The target is a bacterial acylphosphatase.

Target sequence: MIELRATITGKVQGVRFRDYVQASASELGLFGYVKNQSDGSVFVLAQGEPEVLKSLVEYLHEGSSLSQVEGVAVEWGTASVTYDDFSLLQ

Starting antibody Fv, with heavy chain (HC) and light chain (LC) each numbered sequentially: VH: EVQLVQSGAEVKKPGSSVKVSCKASGGNFRRDFISWVRQAPGQGLEWMGAILPIFGLTNYAQKFQGRVTITADESTSTAYMELSSLRSEDTAVYYCARKQYTKRYIDYWGQGTLVTVSS VL: NFMLTQPHSVSESPGKTVTISCTRSSGSIGDYLLQWYQQRPGSAPTTVIYEYDQLPSGVPDRFSGSIDSSSNSASLTISGLKTEDEADYYCQSHDDSGNEKIFGGGTKLTVL

All structures and binding effects here are model predictions, so experiments could show something different.

Step 1 makes two HC replacements, L to I at position 57 in CDR-H2 and Y to F at position 101 in CDR-H3, and the result is predicted to bind more tightly. HC I57 keeps the leucine's contact with target L28 and also reaches target V52. HC Y101 only grazes target Y59, whereas F101 rests against both E58 and Y59. HC R104 also gains a hydrogen bond to the backbone of target E62. A closer nonpolar fit against the target's helices is a plausible reason, though neither replacement can be credited alone. Both are carried forward.

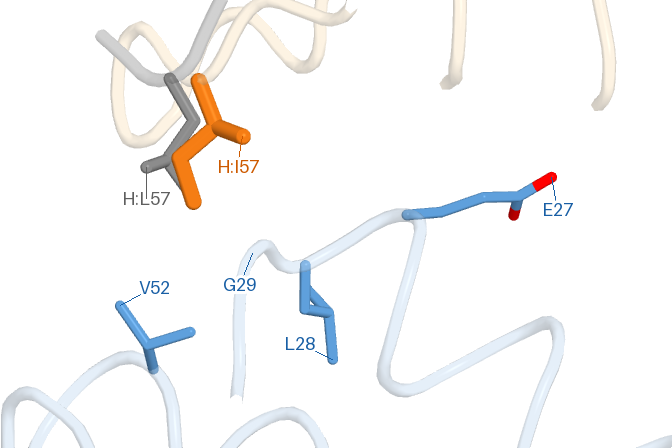
L to I at HC position 57, with the old side chain gray, the new one orange, and target E27, L28, G29 and V52 blue. Dashes in these pictures mark polar contacts in a single prediction; the description keeps to bonds found in a majority of the models.

Step 2 pairs K to D at HC position 99 in CDR-H3 with Y to K at LC position 52 in CDR-L2. This variant is predicted to bind more weakly than the best design so far. HC K99 forms a salt bridge with target E27, while D99 sets a negative charge beside that glutamate. LC K52 lies against target R16 as the tyrosine does and gains a salt bridge to target D19, but it brings a positive charge up to the arginine. Contacts also shift along HC positions 102 to 104. Repulsion at either site may explain the loss, and the pair is dropped.

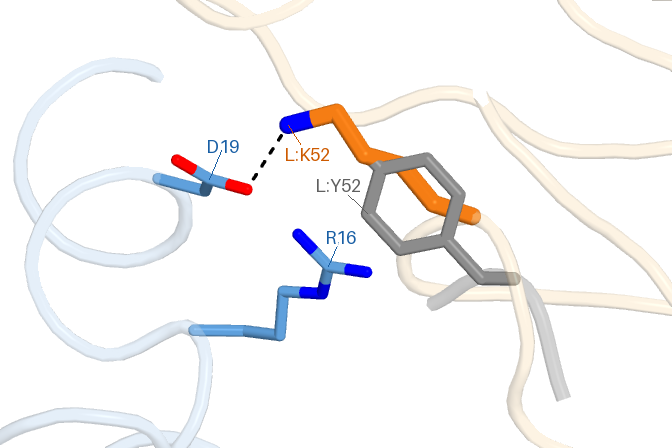
Y to K at LC position 52, shown with target R16 and D19.

In step 3, N to T at HC position 59 in CDR-H2 and D to R at LC position 31 in CDR-L1 give a design predicted to bind more weakly. HC N59 brushes target S26 and E27, and T59 makes no lasting contact. LC R31 removes an acid from beside target D19 but only skims target Q22. LC Y32 settles against that glutamine, while the backbones of LC D96 and S97 lose their hydrogen bonds to target Q22 and S26. These losses may outweigh any relief of repulsion. Neither replacement is kept.

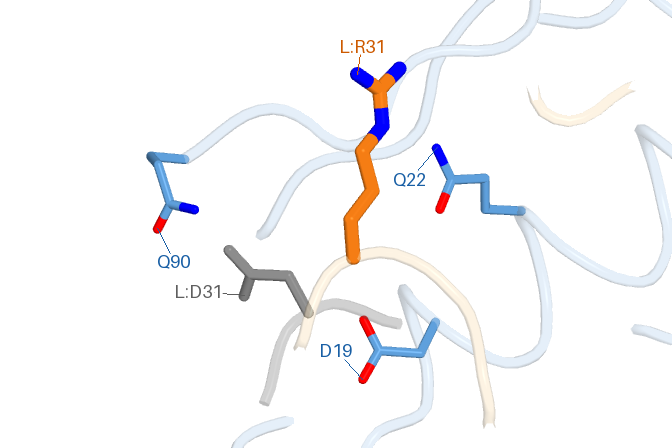
D to R at LC position 31, shown with target D19, Q22 and Q90.

Step 4 changes L to N at HC position 52 in CDR-H2 and F to Y at HC position 101. The design is predicted to bind far more weakly and is set aside. Beforehand, HC L52 lightly touches target L28, and HC F101 lies against target E58 and Y59. The variant cannot be placed reliably on the target, so its contacts are unknown. Both replacements add polarity near nonpolar surface. Since Y101 simply restores the starting residue, N52 is the likelier cause, but it is not tested alone.

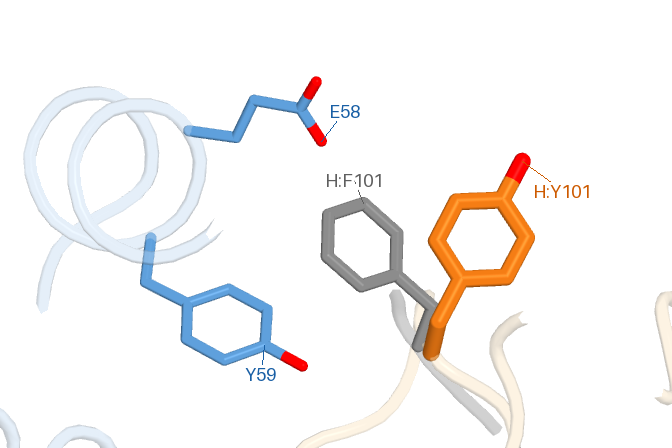
F to Y at HC position 101, shown with target E58 and Y59.

Step 5 is a single replacement, S to T at LC position 97 in CDR-L3, and predicted binding is about the same. Either residue hydrogen-bonds to target S26 through its own backbone, which probably explains why an extra methyl group on the side chain matters little. The serine stays.

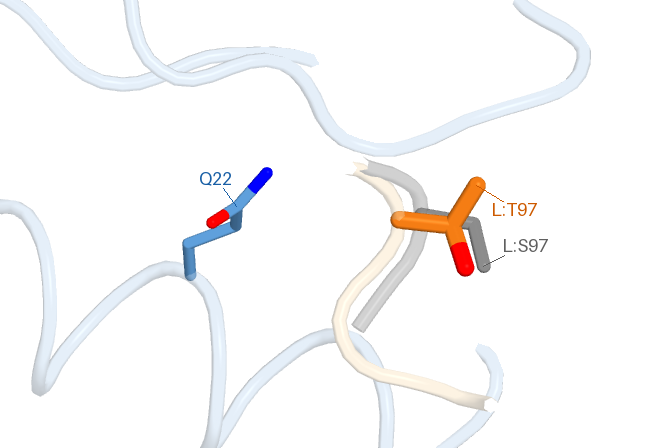
S to T at LC position 97, shown with target Q22.

Step 6 makes two LC replacements, Q to N at position 54 in CDR-L2 and N to E at position 99 in CDR-L3. With both, the antibody is predicted to bind much more weakly. In the best design so far, LC Q54 rests on S65 in a target loop, and LC N99 just reaches target S26. No dependable binding geometry emerges for the variant. Asparagine may be too short for the first contact, or the new glutamate may be repelled by target E27, but both ideas are conjecture. The pair is discarded.

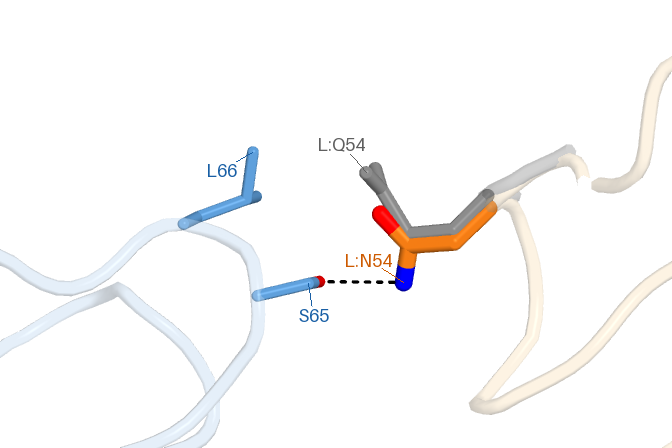
Q to N at LC position 54, shown with target S65 and L66.

Step 7 combines F to H at HC position 55 in CDR-H2 with S to T at LC position 97, and the combination is predicted to bind more weakly. HC F55 covers target L28, E51, V52 and S55. The smaller, more polar histidine stays against target E51 and V52 and hydrogen-bonds to S55, but loses L28. LC T97 retains the backbone bond to target S26, while LC E51 loses its bond to the backbone of target S65. The threonine alone is neutral in step 5, which points to the histidine in this setting or to the pairing. Neither is adopted.

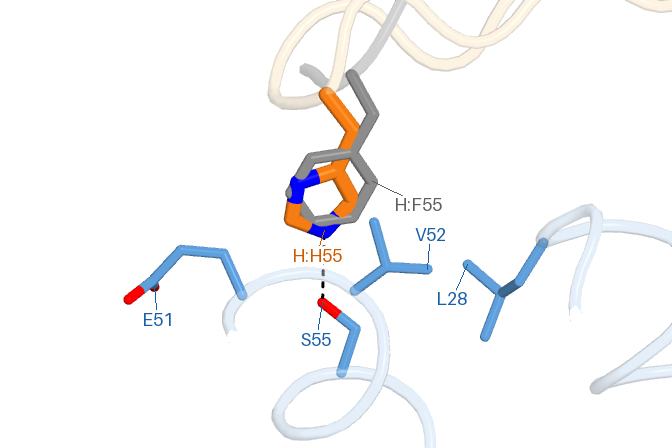
F to H at HC position 55, shown with target L28, E51, V52 and S55.

Step 8 changes K to Q at HC position 99, and the design is predicted to bind far more tightly. The salt bridge to target E27 becomes a hydrogen bond, and neighboring CDR-H3 contacts reorganize. HC T102 gains a backbone hydrogen bond to target Y20 and rests against target Y59, and HC K103 forms a salt bridge with target E62. HC R104 gives up target S65 and its bonds to the backbone of E62 and G63.

Much the same rearrangement appears with HC D99 in step 2, so it does not ensure a gain. A reasonable inference is that neutral glutamine allows this loop arrangement while offering target E27 a hydrogen bond, where aspartate offers repulsion. This becomes the best design so far.

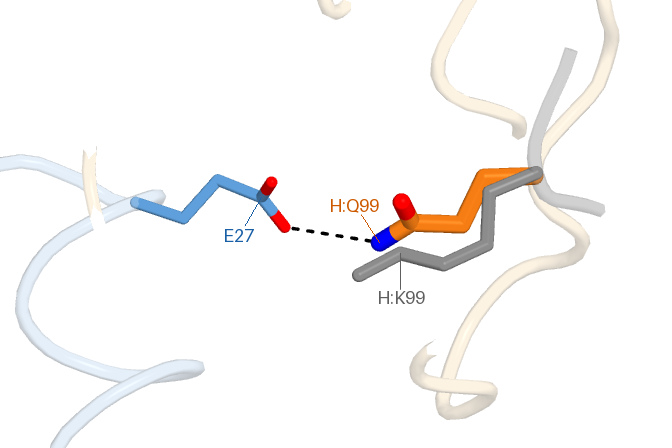
K to Q at HC position 99, shown with target E27.

Step 9 tries F to R at HC position 55 with D to F at LC position 96 in CDR-L3. The variant is predicted to bind more weakly. HC R55 leaves the target patch of E51, V52 and S55 for a salt bridge with E49. LC F96 trades a backbone hydrogen bond to target Q22 for packing against Q22, A23 and S26, and LC S97 loses its bond to target S26. New contacts elsewhere, including a salt bridge from HC R30 to target E51, apparently do not make up for the vacated patch and lost bonds. Both replacements are dropped.

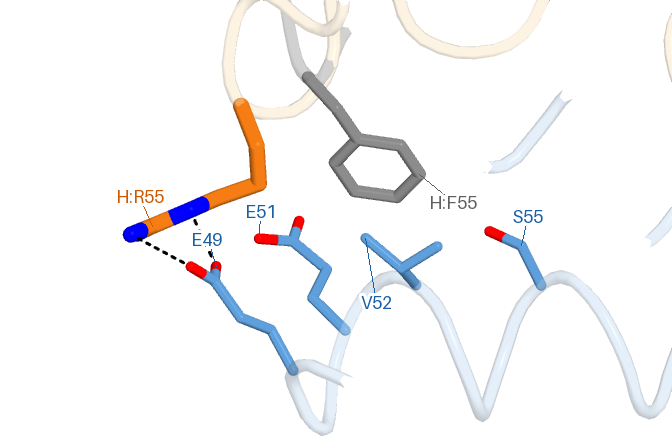
F to R at HC position 55, shown with target E49, E51, V52 and S55.

Step 10 changes D to N at LC position 31 and D to K at LC position 96, leaving predicted binding essentially unchanged. LC N31 removes the like charge beside target D19 but makes only faint contact with it. LC K96 merely grazes target Q22, without the earlier backbone hydrogen bond. LC E51 also loses a hydrogen bond to target S65, and HC R104 loses contact with target S24. Reduced repulsion and lost contacts may cancel. Both aspartates remain.

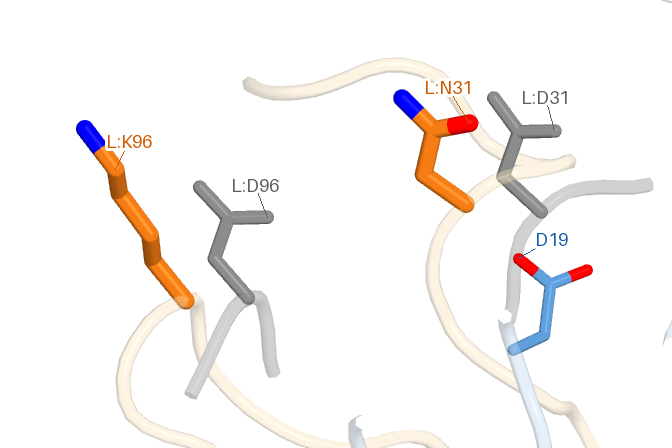
D to N at LC position 31 and D to K at LC position 96, shown with target D19.

In step 11, T to G at HC position 102 in CDR-H3 yields a design predicted to bind far more weakly. Glycine keeps the backbone hydrogen bond to target Y20 but has no side chain to lay against target Y59 and E62. HC R104 also comes off target S24. The threonine's packing therefore seems important, and glycine may additionally make the loop more flexible and costlier to order on binding. HC T102 is retained.

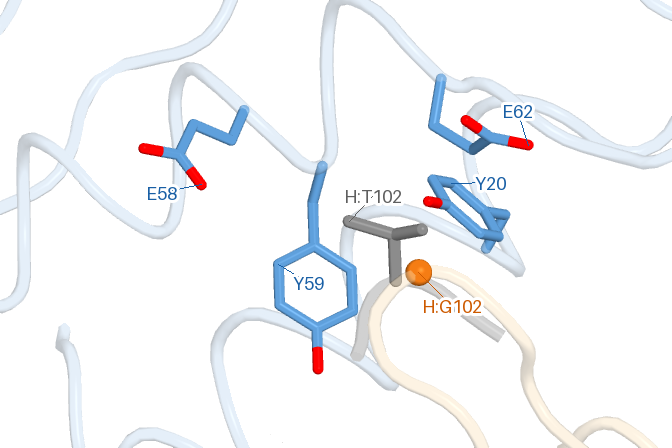
T to G at HC position 102, shown with target Y20, E58, Y59 and E62.

Step 12 makes F to H at HC position 55 on its own. The variant is predicted to bind about as tightly as the best design so far. Histidine preserves the ring contacts with target E51, V52 and S55 and adds a hydrogen bond to S55. Elsewhere, LC L33 loses target R16 and LC D96 loses its bond to target Q22. Unlike in step 7, the phenylalanine here has no contact with target L28 to give up, which may explain the milder result. HC F55 stays.

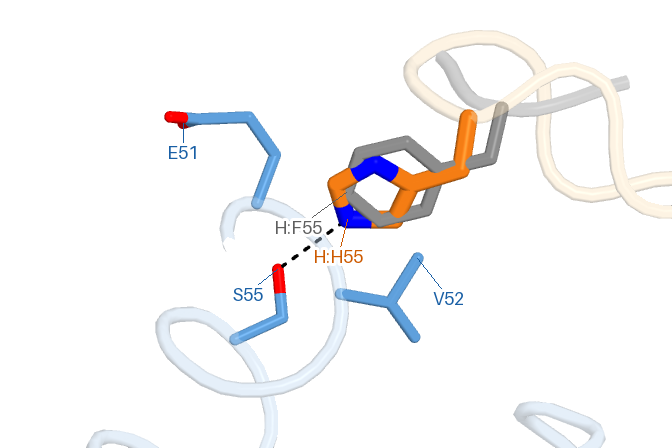
F to H at HC position 55, shown with target E51, V52 and S55.

Step 13, G to E at LC position 30 in CDR-L1, makes no appreciable difference to predicted binding. Both residues have only marginal contact with target D19, suggesting that this position is peripheral enough to tolerate a larger, charged side chain. The replacement is not carried forward.

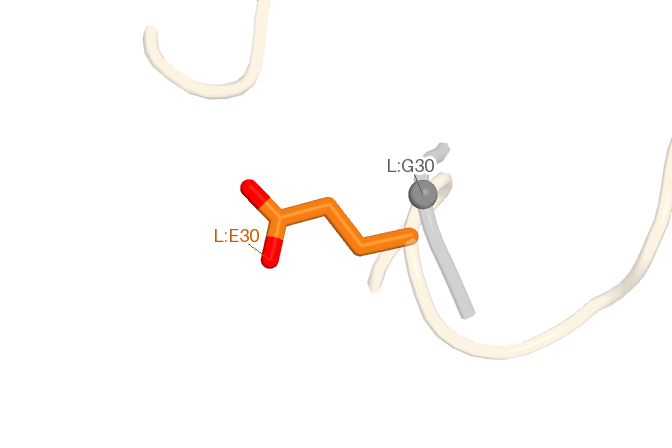
G to E at LC position 30, with no target residue near enough to be drawn.

Step 14 changes R to Y at HC position 104 in CDR-H3, and predicted binding holds about level. The arginine lies along target Y20, A23 and S24 and forms a salt bridge with E27, while tyrosine rests against only A23 and E27. LC L33 also loses target R16. These losses do not readily explain an even result, though they suggest this salt bridge is dispensable. The design keeps HC R104.

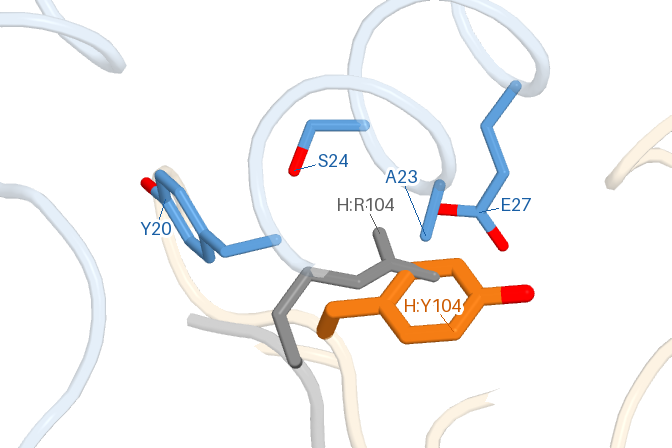
R to Y at HC position 104, shown with target Y20, A23, S24 and E27.

With N to K at HC position 59, the step 15 design is predicted to bind about equally well. In the best design so far, the asparagine hydrogen-bonds to the backbone of target E27. Lysine bonds to the backbone of target S26 instead and lies against E27. This looks like an even exchange, and the asparagine is kept.

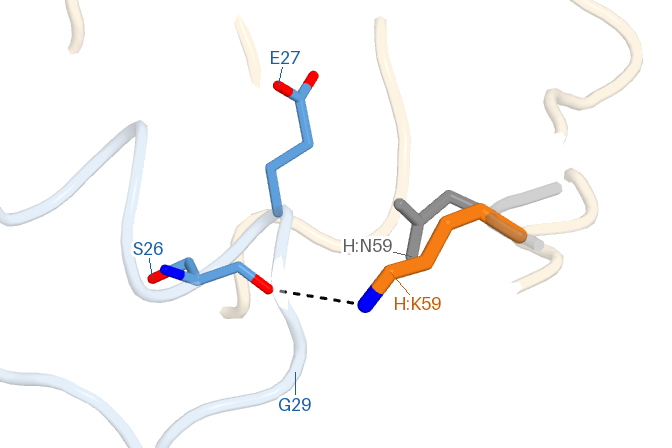
N to K at HC position 59, shown with target S26, E27 and G29.

Step 16 changes F to K at HC position 33 in CDR-H1. The result is predicted to bind far more weakly. HC F33 presses against target E27, and although lysine could in principle pair with that acid, the variant has no reliably modelled position on the target. The ring probably supplies a broad packing surface that a flexible, charged chain cannot replace. The phenylalanine stays.

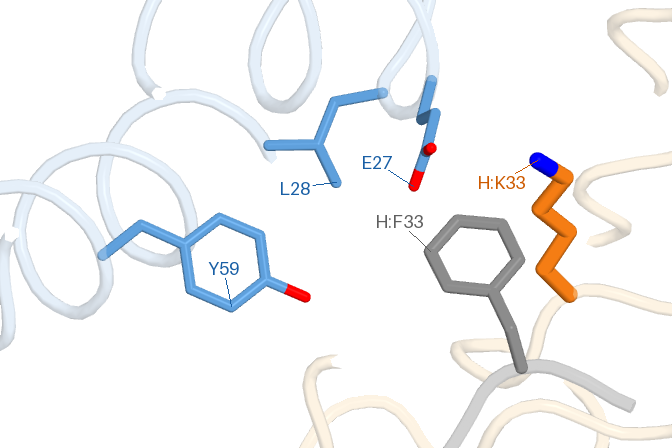
F to K at HC position 33, shown with target E27, L28 and Y59.

Step 17 joins F to I at HC position 55 with D to R at LC position 31, giving a design predicted to bind much more weakly. Before the change, HC F55 covers target E51, V52 and S55, and LC D31 sits near target D19. The new complex is too uncertain for its contacts to be read. Branched isoleucine may fit the patch less well than a flat ring, but LC R31 also appears in the weaker prediction of step 3, so the causes cannot be separated. Neither is kept.

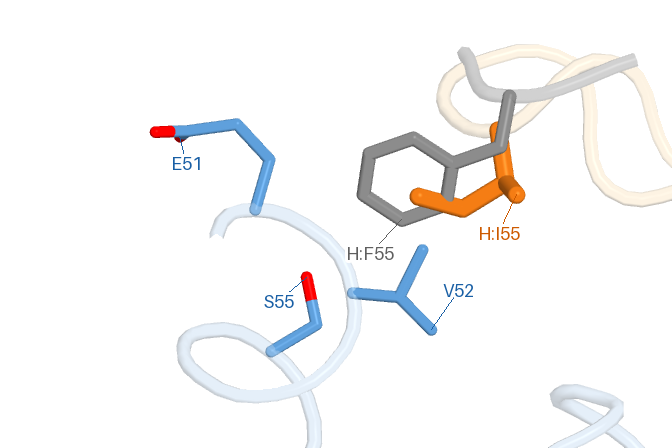
F to I at HC position 55, with the variant laid onto the earlier design's pose beside target E51, V52 and S55.

The best design overall is the one from step 8, which is predicted to bind far more tightly than the start. It carries three HC replacements: L to I at position 57, K to Q at position 99 and Y to F at position 101.

Final sequence: VH: EVQLVQSGAEVKKPGSSVKVSCKASGGNFRRDFISWVRQAPGQGLEWMGAILPIFGITNYAQKFQGRVTITADESTSTAYMELSSLRSEDTAVYYCARQQFTKRYIDYWGQGTLVTVSS VL: NFMLTQPHSVSESPGKTVTISCTRSSGSIGDYLLQWYQQRPGSAPTTVIYEYDQLPSGVPDRFSGSIDSSSNSASLTISGLKTEDEADYYCQSHDDSGNEKIFGGGTKLTVL

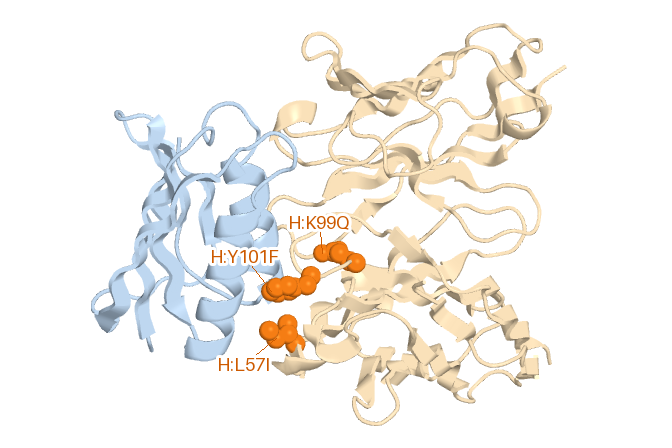
The whole final complex, with the target pale blue, the binder pale orange and side chains that differ from the start as orange spheres.

The predictions favor a binder whose HC loops fit closely against the target's helices. The clearest single-replacement evidence supports neutral, hydrogen-bonding Q at HC 99 and aromatic F at HC 33, both facing target E27, and T at HC 102 against target Y59 and E62. Nonpolar I at HC 57 and F at HC 101 are favored as a pair, the first meeting target L28 and the second E58 and Y59. HC 55 appears to suit a flat ring over target E51, V52 and S55, with H matching F in the final background.

Around this core, the modelled interface has salt bridges from HC R31 and K103 to target E58 and E62. CDR-L2 meets target R16 and S65, and the CDR-L3 backbone bonds to target Q22 and S26. There is some latitude at HC 59 (K), HC 104 (Y), LC 30 (E) and LC 97 (T), each tolerated without predicted gain.

The predictions argue against glycine at HC 102 and against lysine at HC 33 or 99, even though an acid lies opposite. Less certainly, because the evidence comes from paired replacements, they also disfavor placing like charges beside target E27 or R16, removing the ring at HC 55, making HC 52 polar, putting R at LC 31, and combining N at LC 54 with E at LC 99.